Mutations in a nanobody designed against an endonuclease

The target is an endonuclease, an enzyme that cuts within nucleic acid chains, or possibly one domain of it. Its site combines a largely hydrophobic helix, an adjoining proline-rich loop and strands bearing positively charged residues.

Target sequence: MKIVWHSLPDFPDYEINRMGQIRRKSTGRVLKPFDDRRGYLRVSLNGKNVKVHILVAKMFVPNPHGYPIVDHKKGNKHDNRASQLEWCTIAENTRRAHALGLYPPPQEER

Starting binder, a 122-residue nanobody: QVQLQESGGGLVQPGGSLRLSCSASGSTSGIFQLGWYRQALGKQRELVANIALAGVTNYIDSVKGRFTISRDNAKNMVYLQMNSLKPEDTAVYFCNAMTSESYDSSPVYPYWGQGTQVTVSS

Backbone model:
Amino acid sequence: MKIVWHSLPDFPDYEINRMGQIRRKSTGRVLKPFDDRRGYLRVSLNGKNVKVHILVAKMFVPNPHGYPIVDHKKGNKHDNRASQLEWCTIAENTRRAHALGLYPPPQEER
Amino acid sequence: QVQLQESGGGLVQPGGSLRLSCSASGSTSGIFQLGWYRQALGKQRELVANIALAGVTNYIDSVKGRFTISRDNAKNMVYLQMNSLKPEDTAVYFCNAMTSESYDSSPVYPYWGQGTQVTVSS
Repeated sequence: MKIVWHSLPDFPDYEINRMGQIRRKSTGRVLKPFDDRRGYLRVSLNGKNVKVHILVAKMFVPNPHGYPIVDHKKGNKHDNRASQLEWCTIAENTRRAHALGLYPPPQEER
Repeated sequence: QVQLQESGGGLVQPGGSLRLSCSASGSTSGIFQLGWYRQALGKQRELVANIALAGVTNYIDSVKGRFTISRDNAKNMVYLQMNSLKPEDTAVYFCNAMTSESYDSSPVYPYWGQGTQVTVSS
């Protein structure tokens, strides 16, 4: 499998790949992401803390409807491969969380 | 605010080719996706193709192999090369830009051009 590195237009000293890795161009050093308090991985790019999954989605994941949420298809917030991300609405994000067992199902009314 | 200007539409015979161009101006630094949509008479607007920052493309099945989207990030241009045109490709074609200044959360703001007519007629 071939790993292709792409320059980040907003952070031109850095490159990113579809596996969610970010590196400095000058050294080739892959950055070590850190977990925020909500479980999302972040990197510091020129002093700005940015979410890895949003970087990956903007670079590699089509958003034909202009949806505002980048979501992890299987709920693993540490899996930031482009294949594991999608753009969705708030309603779709909630529905996926139910399908993954993160909420109790709604009870039928009687 | 992003302004989008399309060009390159026209009348062409089946099997012909057209190249659509779209320039983006204004606050373009937040553009992360460019695309082409179309709306045929009496139909809803549909995606044709889009292209992400890394050059990753996506096409609807009916245009695969015939249409090629490309972008020039330095010039804020997006192009649609349309080959082997068919009467069913007749539509108004709209340029689209998706913008976001945030790498932390939403919002995403879409912008649309005014459209350019493509007519494929024998």

Numbering runs sequentially along each chain and follows no antibody scheme. All structures and outcomes here are computed, with no binding measured. Every mutation is made in the binder, and each design is compared with the current lead, initially the starting nanobody.

1. Give a verdict on Q33→M with M98→L: tighter, looser, or the same predicted binding? Looser, so both are dropped. In CDR1, Q33 touches target P62 and hydrogen-bonds to the N63 backbone, whereas methionine only grazes target V61. In CDR3, residue 98 trades target P64 for N63, and binder Y103 and D104 lose their bonds to target K51. The missing polar contacts may explain the decline.

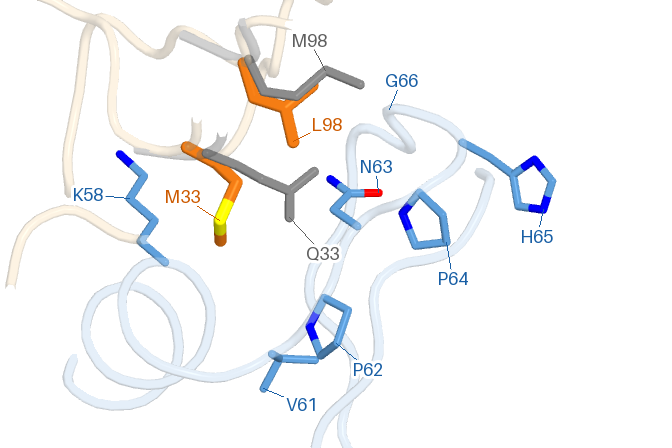
Q33→M and M98→L near target V61, P62, N63, P64 and G66, with old side chains gray, new ones orange and target residues blue. Only one of the repeated predictions is pictured each time, with dashes for its possible hydrogen bonds; the description keeps to bonds found in a majority of the models.

2. In what direction, if any, would S102→Y with S105→Y move predicted binding? It stays about level, and neither is kept. Y102 replaces a backbone hydrogen bond to target K58 with packing that includes D10 and F11, while Y105 hydrogen-bonds to target R38. Binder Y103 loses its own contacts with D10 and F11, so gains and losses may cancel.

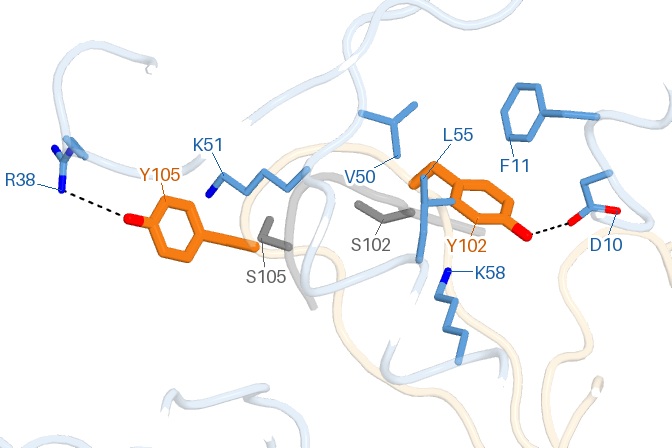
S102→Y and S105→Y near target D10, F11, R38 and K58.

3. Is F32→Y with Y103→D positive, negative, or null for predicted affinity? Negative, most likely, so the current lead stands. Y32 adds a hydrogen bond to target N63. Y103 lies against target F11, V50, I54 and L55, among others, but aspartate finds no stable partner. A small charged group probably suits this oily patch poorly, though the pair does not isolate its effect.

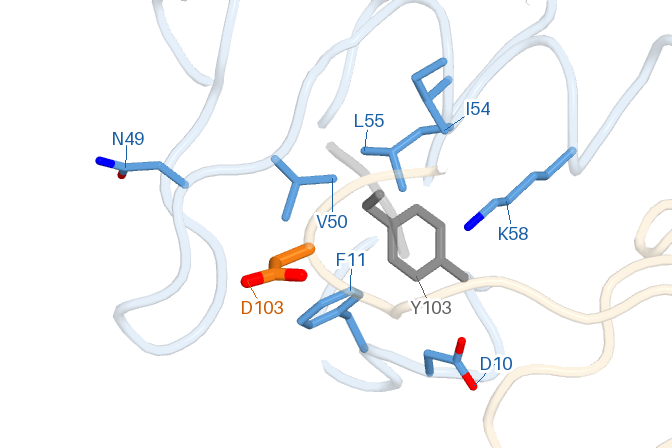
Y103→D near target D10, F11, V50, I54 and L55.

4. True or false: compared with the current lead, F32→I changes predicted binding very little. False; it deteriorates, and F32 stays. This CDR1 phenylalanine rests against target K58 and W87, while isoleucine reaches only K58, suggesting that the ring contact matters. Binder Y103 also loses hydrogen bonds to target D10 and K51.

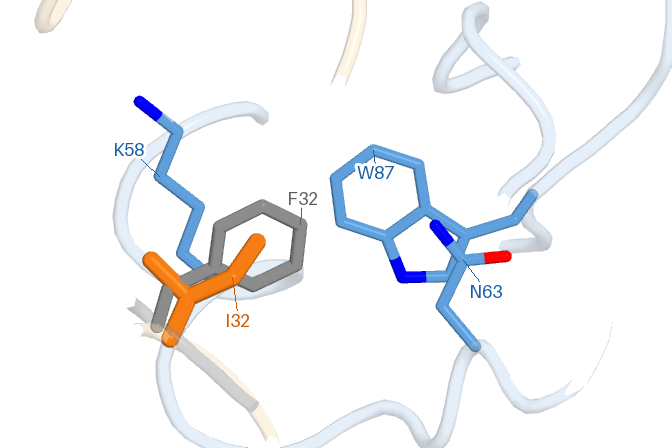
F32→I near target K58, N63 and W87.

5. Give a verdict on A54→L with M98→H: tighter, looser, or the same modelled binding? Far looser, and both are discarded. In CDR2, A54 fits against target H6, M59 and F60, with a backbone hydrogen bond to M59. Binder M98 meets target P64 and G66. The mutant cannot be placed reliably, so crowding at position 54 is only a guess.

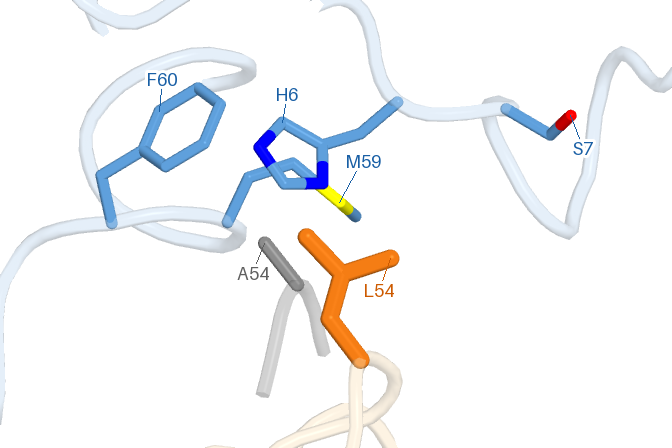
A54→L near target H6, M59 and F60.

6. In what direction, if any, would A52→L move computed binding? Upward, and this design becomes the current lead. The CDR2 alanine hardly reaches the target, whereas leucine settles against target M59, F60, V61 and P62. Covering this hydrophobic patch appears to outweigh the packing lost by binder Q33, L47 and V56.

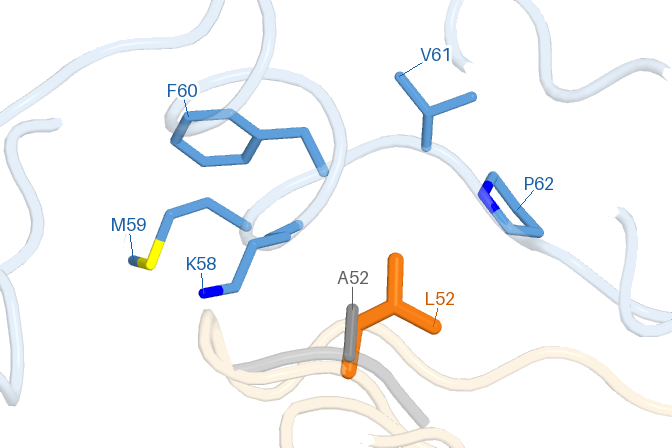
A52→L near target M59, F60, V61 and P62.

7. Rate F32→D as positive, negative, or null for predicted affinity. Strongly negative, most likely, so it is dropped. Aspartate forms a salt bridge with target K58 but gives up W87, and binder Q33 loses its packing against target N63. The charge pair apparently cannot replace a broad nonpolar surface.

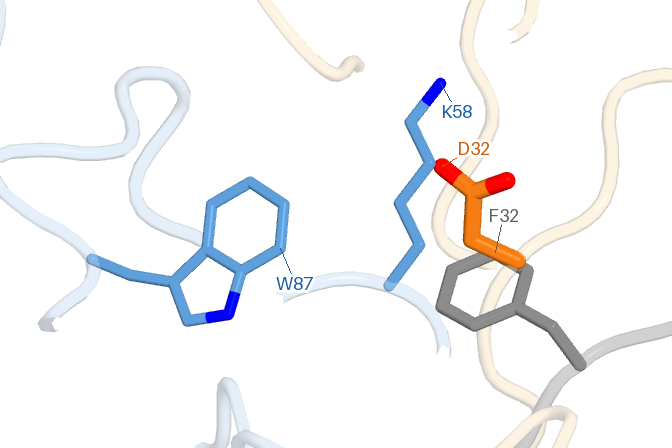
F32→D near target K58 and W87.

8. True or false: F32→Y alone changes predicted binding very little. False; it weakens, and the current lead stands. Tyrosine keeps the contacts with target K58 and W87 and adds a hydrogen bond to N63, so the contacts do not explain the loss. Stripping water from the hydroxyl might cost more than the new bond returns.

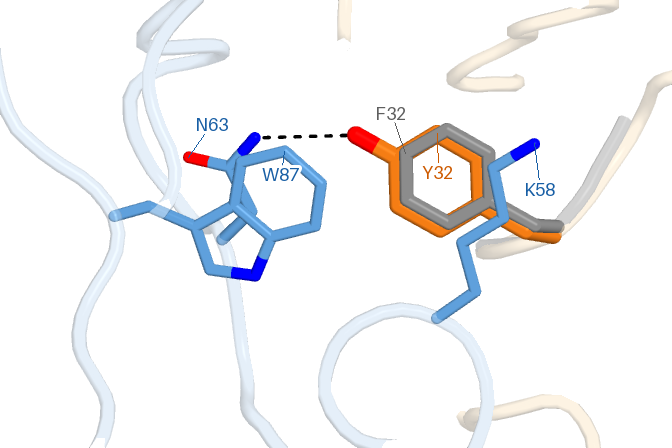
F32→Y near target K58, N63 and W87.

9. Give a verdict on M98→L alone: tighter, looser, or the same predicted binding? Tighter, and it joins L52 in the current lead. Methionine at this stage contacts only target G66, while leucine also reaches N63, perhaps fitting the loop more snugly. This points to Q33→M as the liability in design 1, although the backgrounds differ.

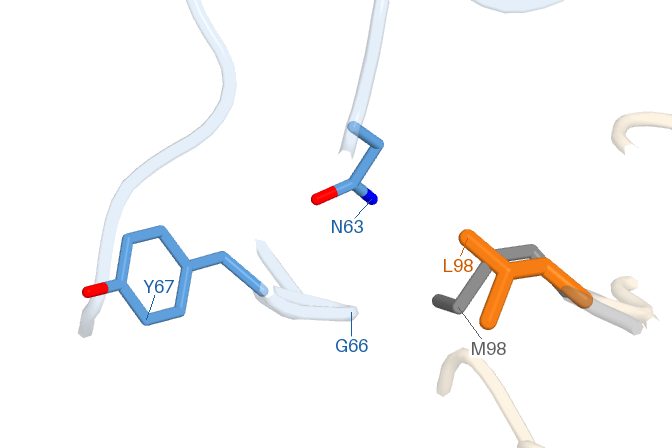
M98→L near target N63, G66 and Y67.

10. In what direction, if any, would D104→R move modelled binding? In no clear direction, so D104 stays. Aspartate forms salt bridges with target R42 and K51, whereas arginine merely brushes that area. The bridges may contribute little overall, as often happens when water competes for charged groups.

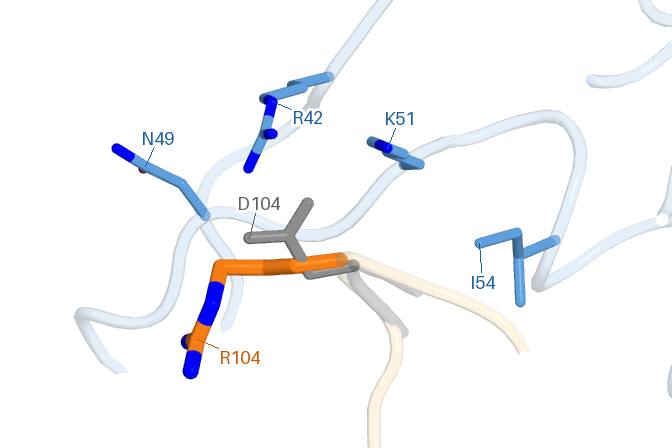
D104→R near target R42, N49, K51 and I54.

11. Rate F32→M as positive, negative, or null for computed affinity. Negative, most likely, and it is not kept. Methionine still touches target K58 and W87, so the contacts give no clear cause. A flexible chain may match that surface less well than a flat, rigid ring.

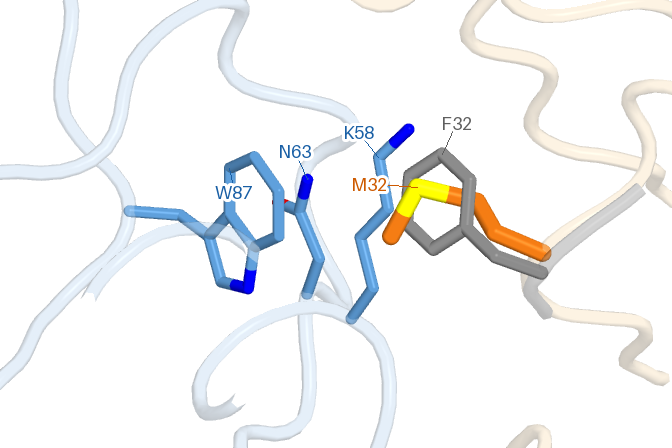
F32→M near target K58, N63 and W87.

12. True or false: compared with the current lead, L52→I changes predicted binding very little. False; it deteriorates sharply, and L52 stays. Both isomers contact target M59 through P62. However, binder Y103 loses its hydrogen bond to target D10, and binder D104 its salt bridge to target R42. Branching nearer the backbone may shift how the nanobody sits.

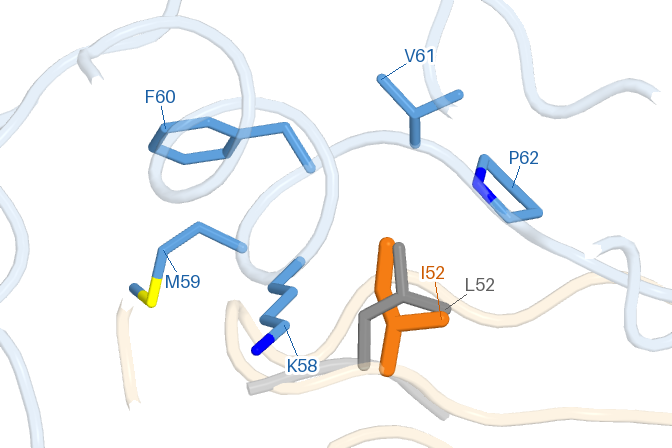
L52→I near target M59, F60, V61 and P62.

13. Give a verdict on L52→K with L53→F: tighter, looser, or the same expected binding? Far looser, so both leucines remain. L52 covers the hydrophobic patch and L53 meets target P9, K58 and M59, but the mutant yields no trustworthy arrangement. Burying a lysine charge is a plausible penalty, though the two mutations cannot be separated.

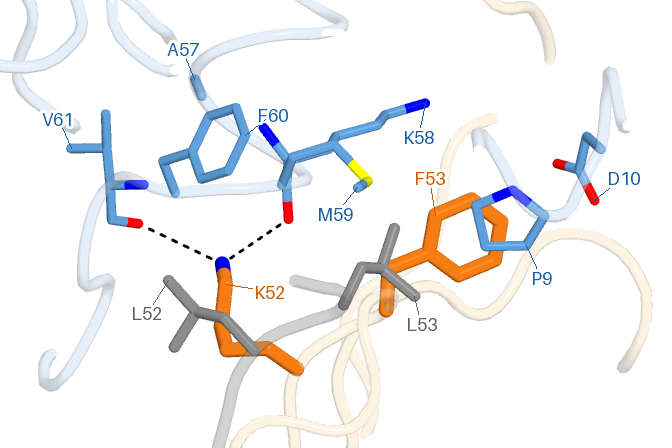
L52→K and L53→F near target P9, K58, M59, F60 and V61.

14. In what direction, if any, would L52→F move predicted binding? Steeply downward, and it is discarded. Phenylalanine keeps target M59, F60 and V61 but loses P62, and binder Q33 loses its hydrogen bond and packing with target N63. The ring may be too bulky to let neighboring contacts close.

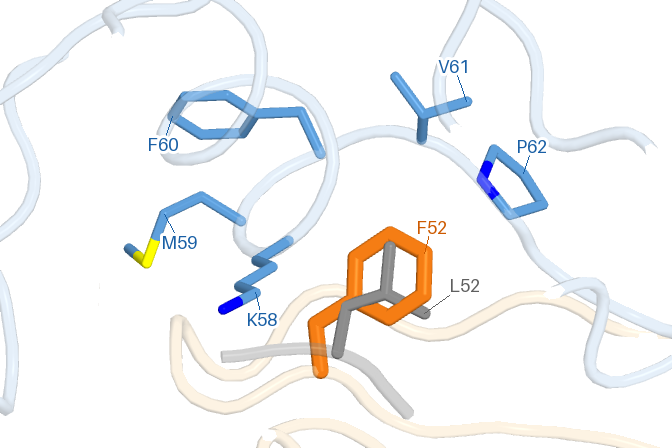
L52→F near target M59, F60, V61 and P62.

15. Rate N58→L with S106→A as positive, negative, or null for predicted affinity. Positive, most likely, and both enter the current lead. Binder N58, in CDR2, touches only target P62, while leucine spans P62 and P64. Binder L47 and V56 regain target P64 and F60, respectively. Binder residue 106 only skims target P68 either way. Added nonpolar packing is a plausible cause, but neither mutation is tested alone.

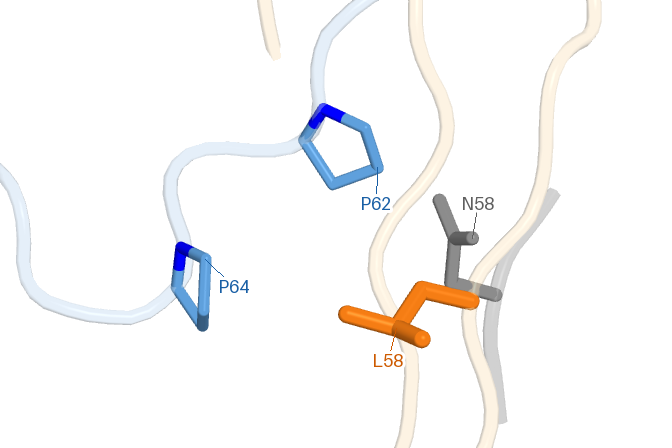
N58→L near target P62 and P64.

16. True or false: N50→G changes computed binding very little. False; it worsens, and N50 stays. This CDR2 asparagine lightly touches target N63 and P64. Glycine makes no lasting contact, and binder L47 loses target P64, suggesting that N50 supports its neighbors or restrains the backbone.

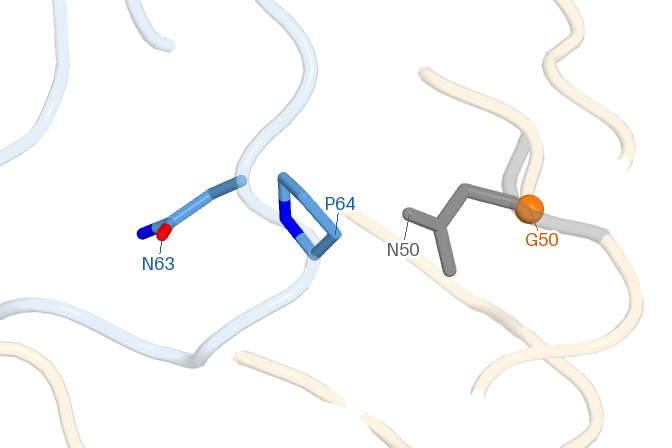
N50→G near target N63 and P64.

The best design carries A52→L, N58→L, M98→L and S106→A. It is predicted to bind far better than the starting nanobody, and its interface is modelled with confidence.

Final sequence: QVQLQESGGGLVQPGGSLRLSCSASGSTSGIFQLGWYRQALGKQRELVANILLAGVTLYIDSVKGRFTISRDNAKNMVYLQMNSLKPEDTAVYFCNALTSESYDSAPVYPYWGQGTQVTVSS

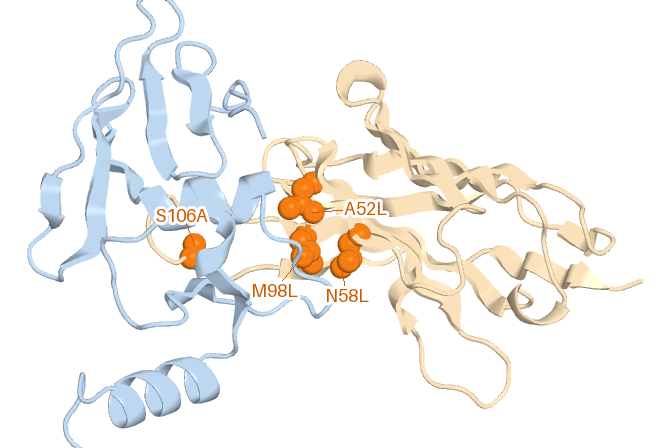
The whole final complex, with the target pale blue, the binder pale orange and side chains that differ from the start as orange spheres.

The predictions favor closely fitted nonpolar side chains along target M59 through G66. In the binder, that means leucine at 52 and 98, and leucine at 58, tested only alongside A106. Position 32 prefers phenylalanine against target K58 and W87. Binder N50 is worth keeping, as probably are the hydrogen-bonding Q33, the small A54 and the aromatic Y103, though evidence for those three comes from paired mutations.

The predictions argue against isoleucine or phenylalanine at 52, glycine at 50, and aliphatic, hydroxyl-bearing or especially acidic replacements at 32. Extra tyrosines at 102 and 105 bring no clear gain, and reversing the charge at 104 matters little. In these models, the shape of the hydrophobic fit appears to count for more than an added hydrogen bond or salt bridge.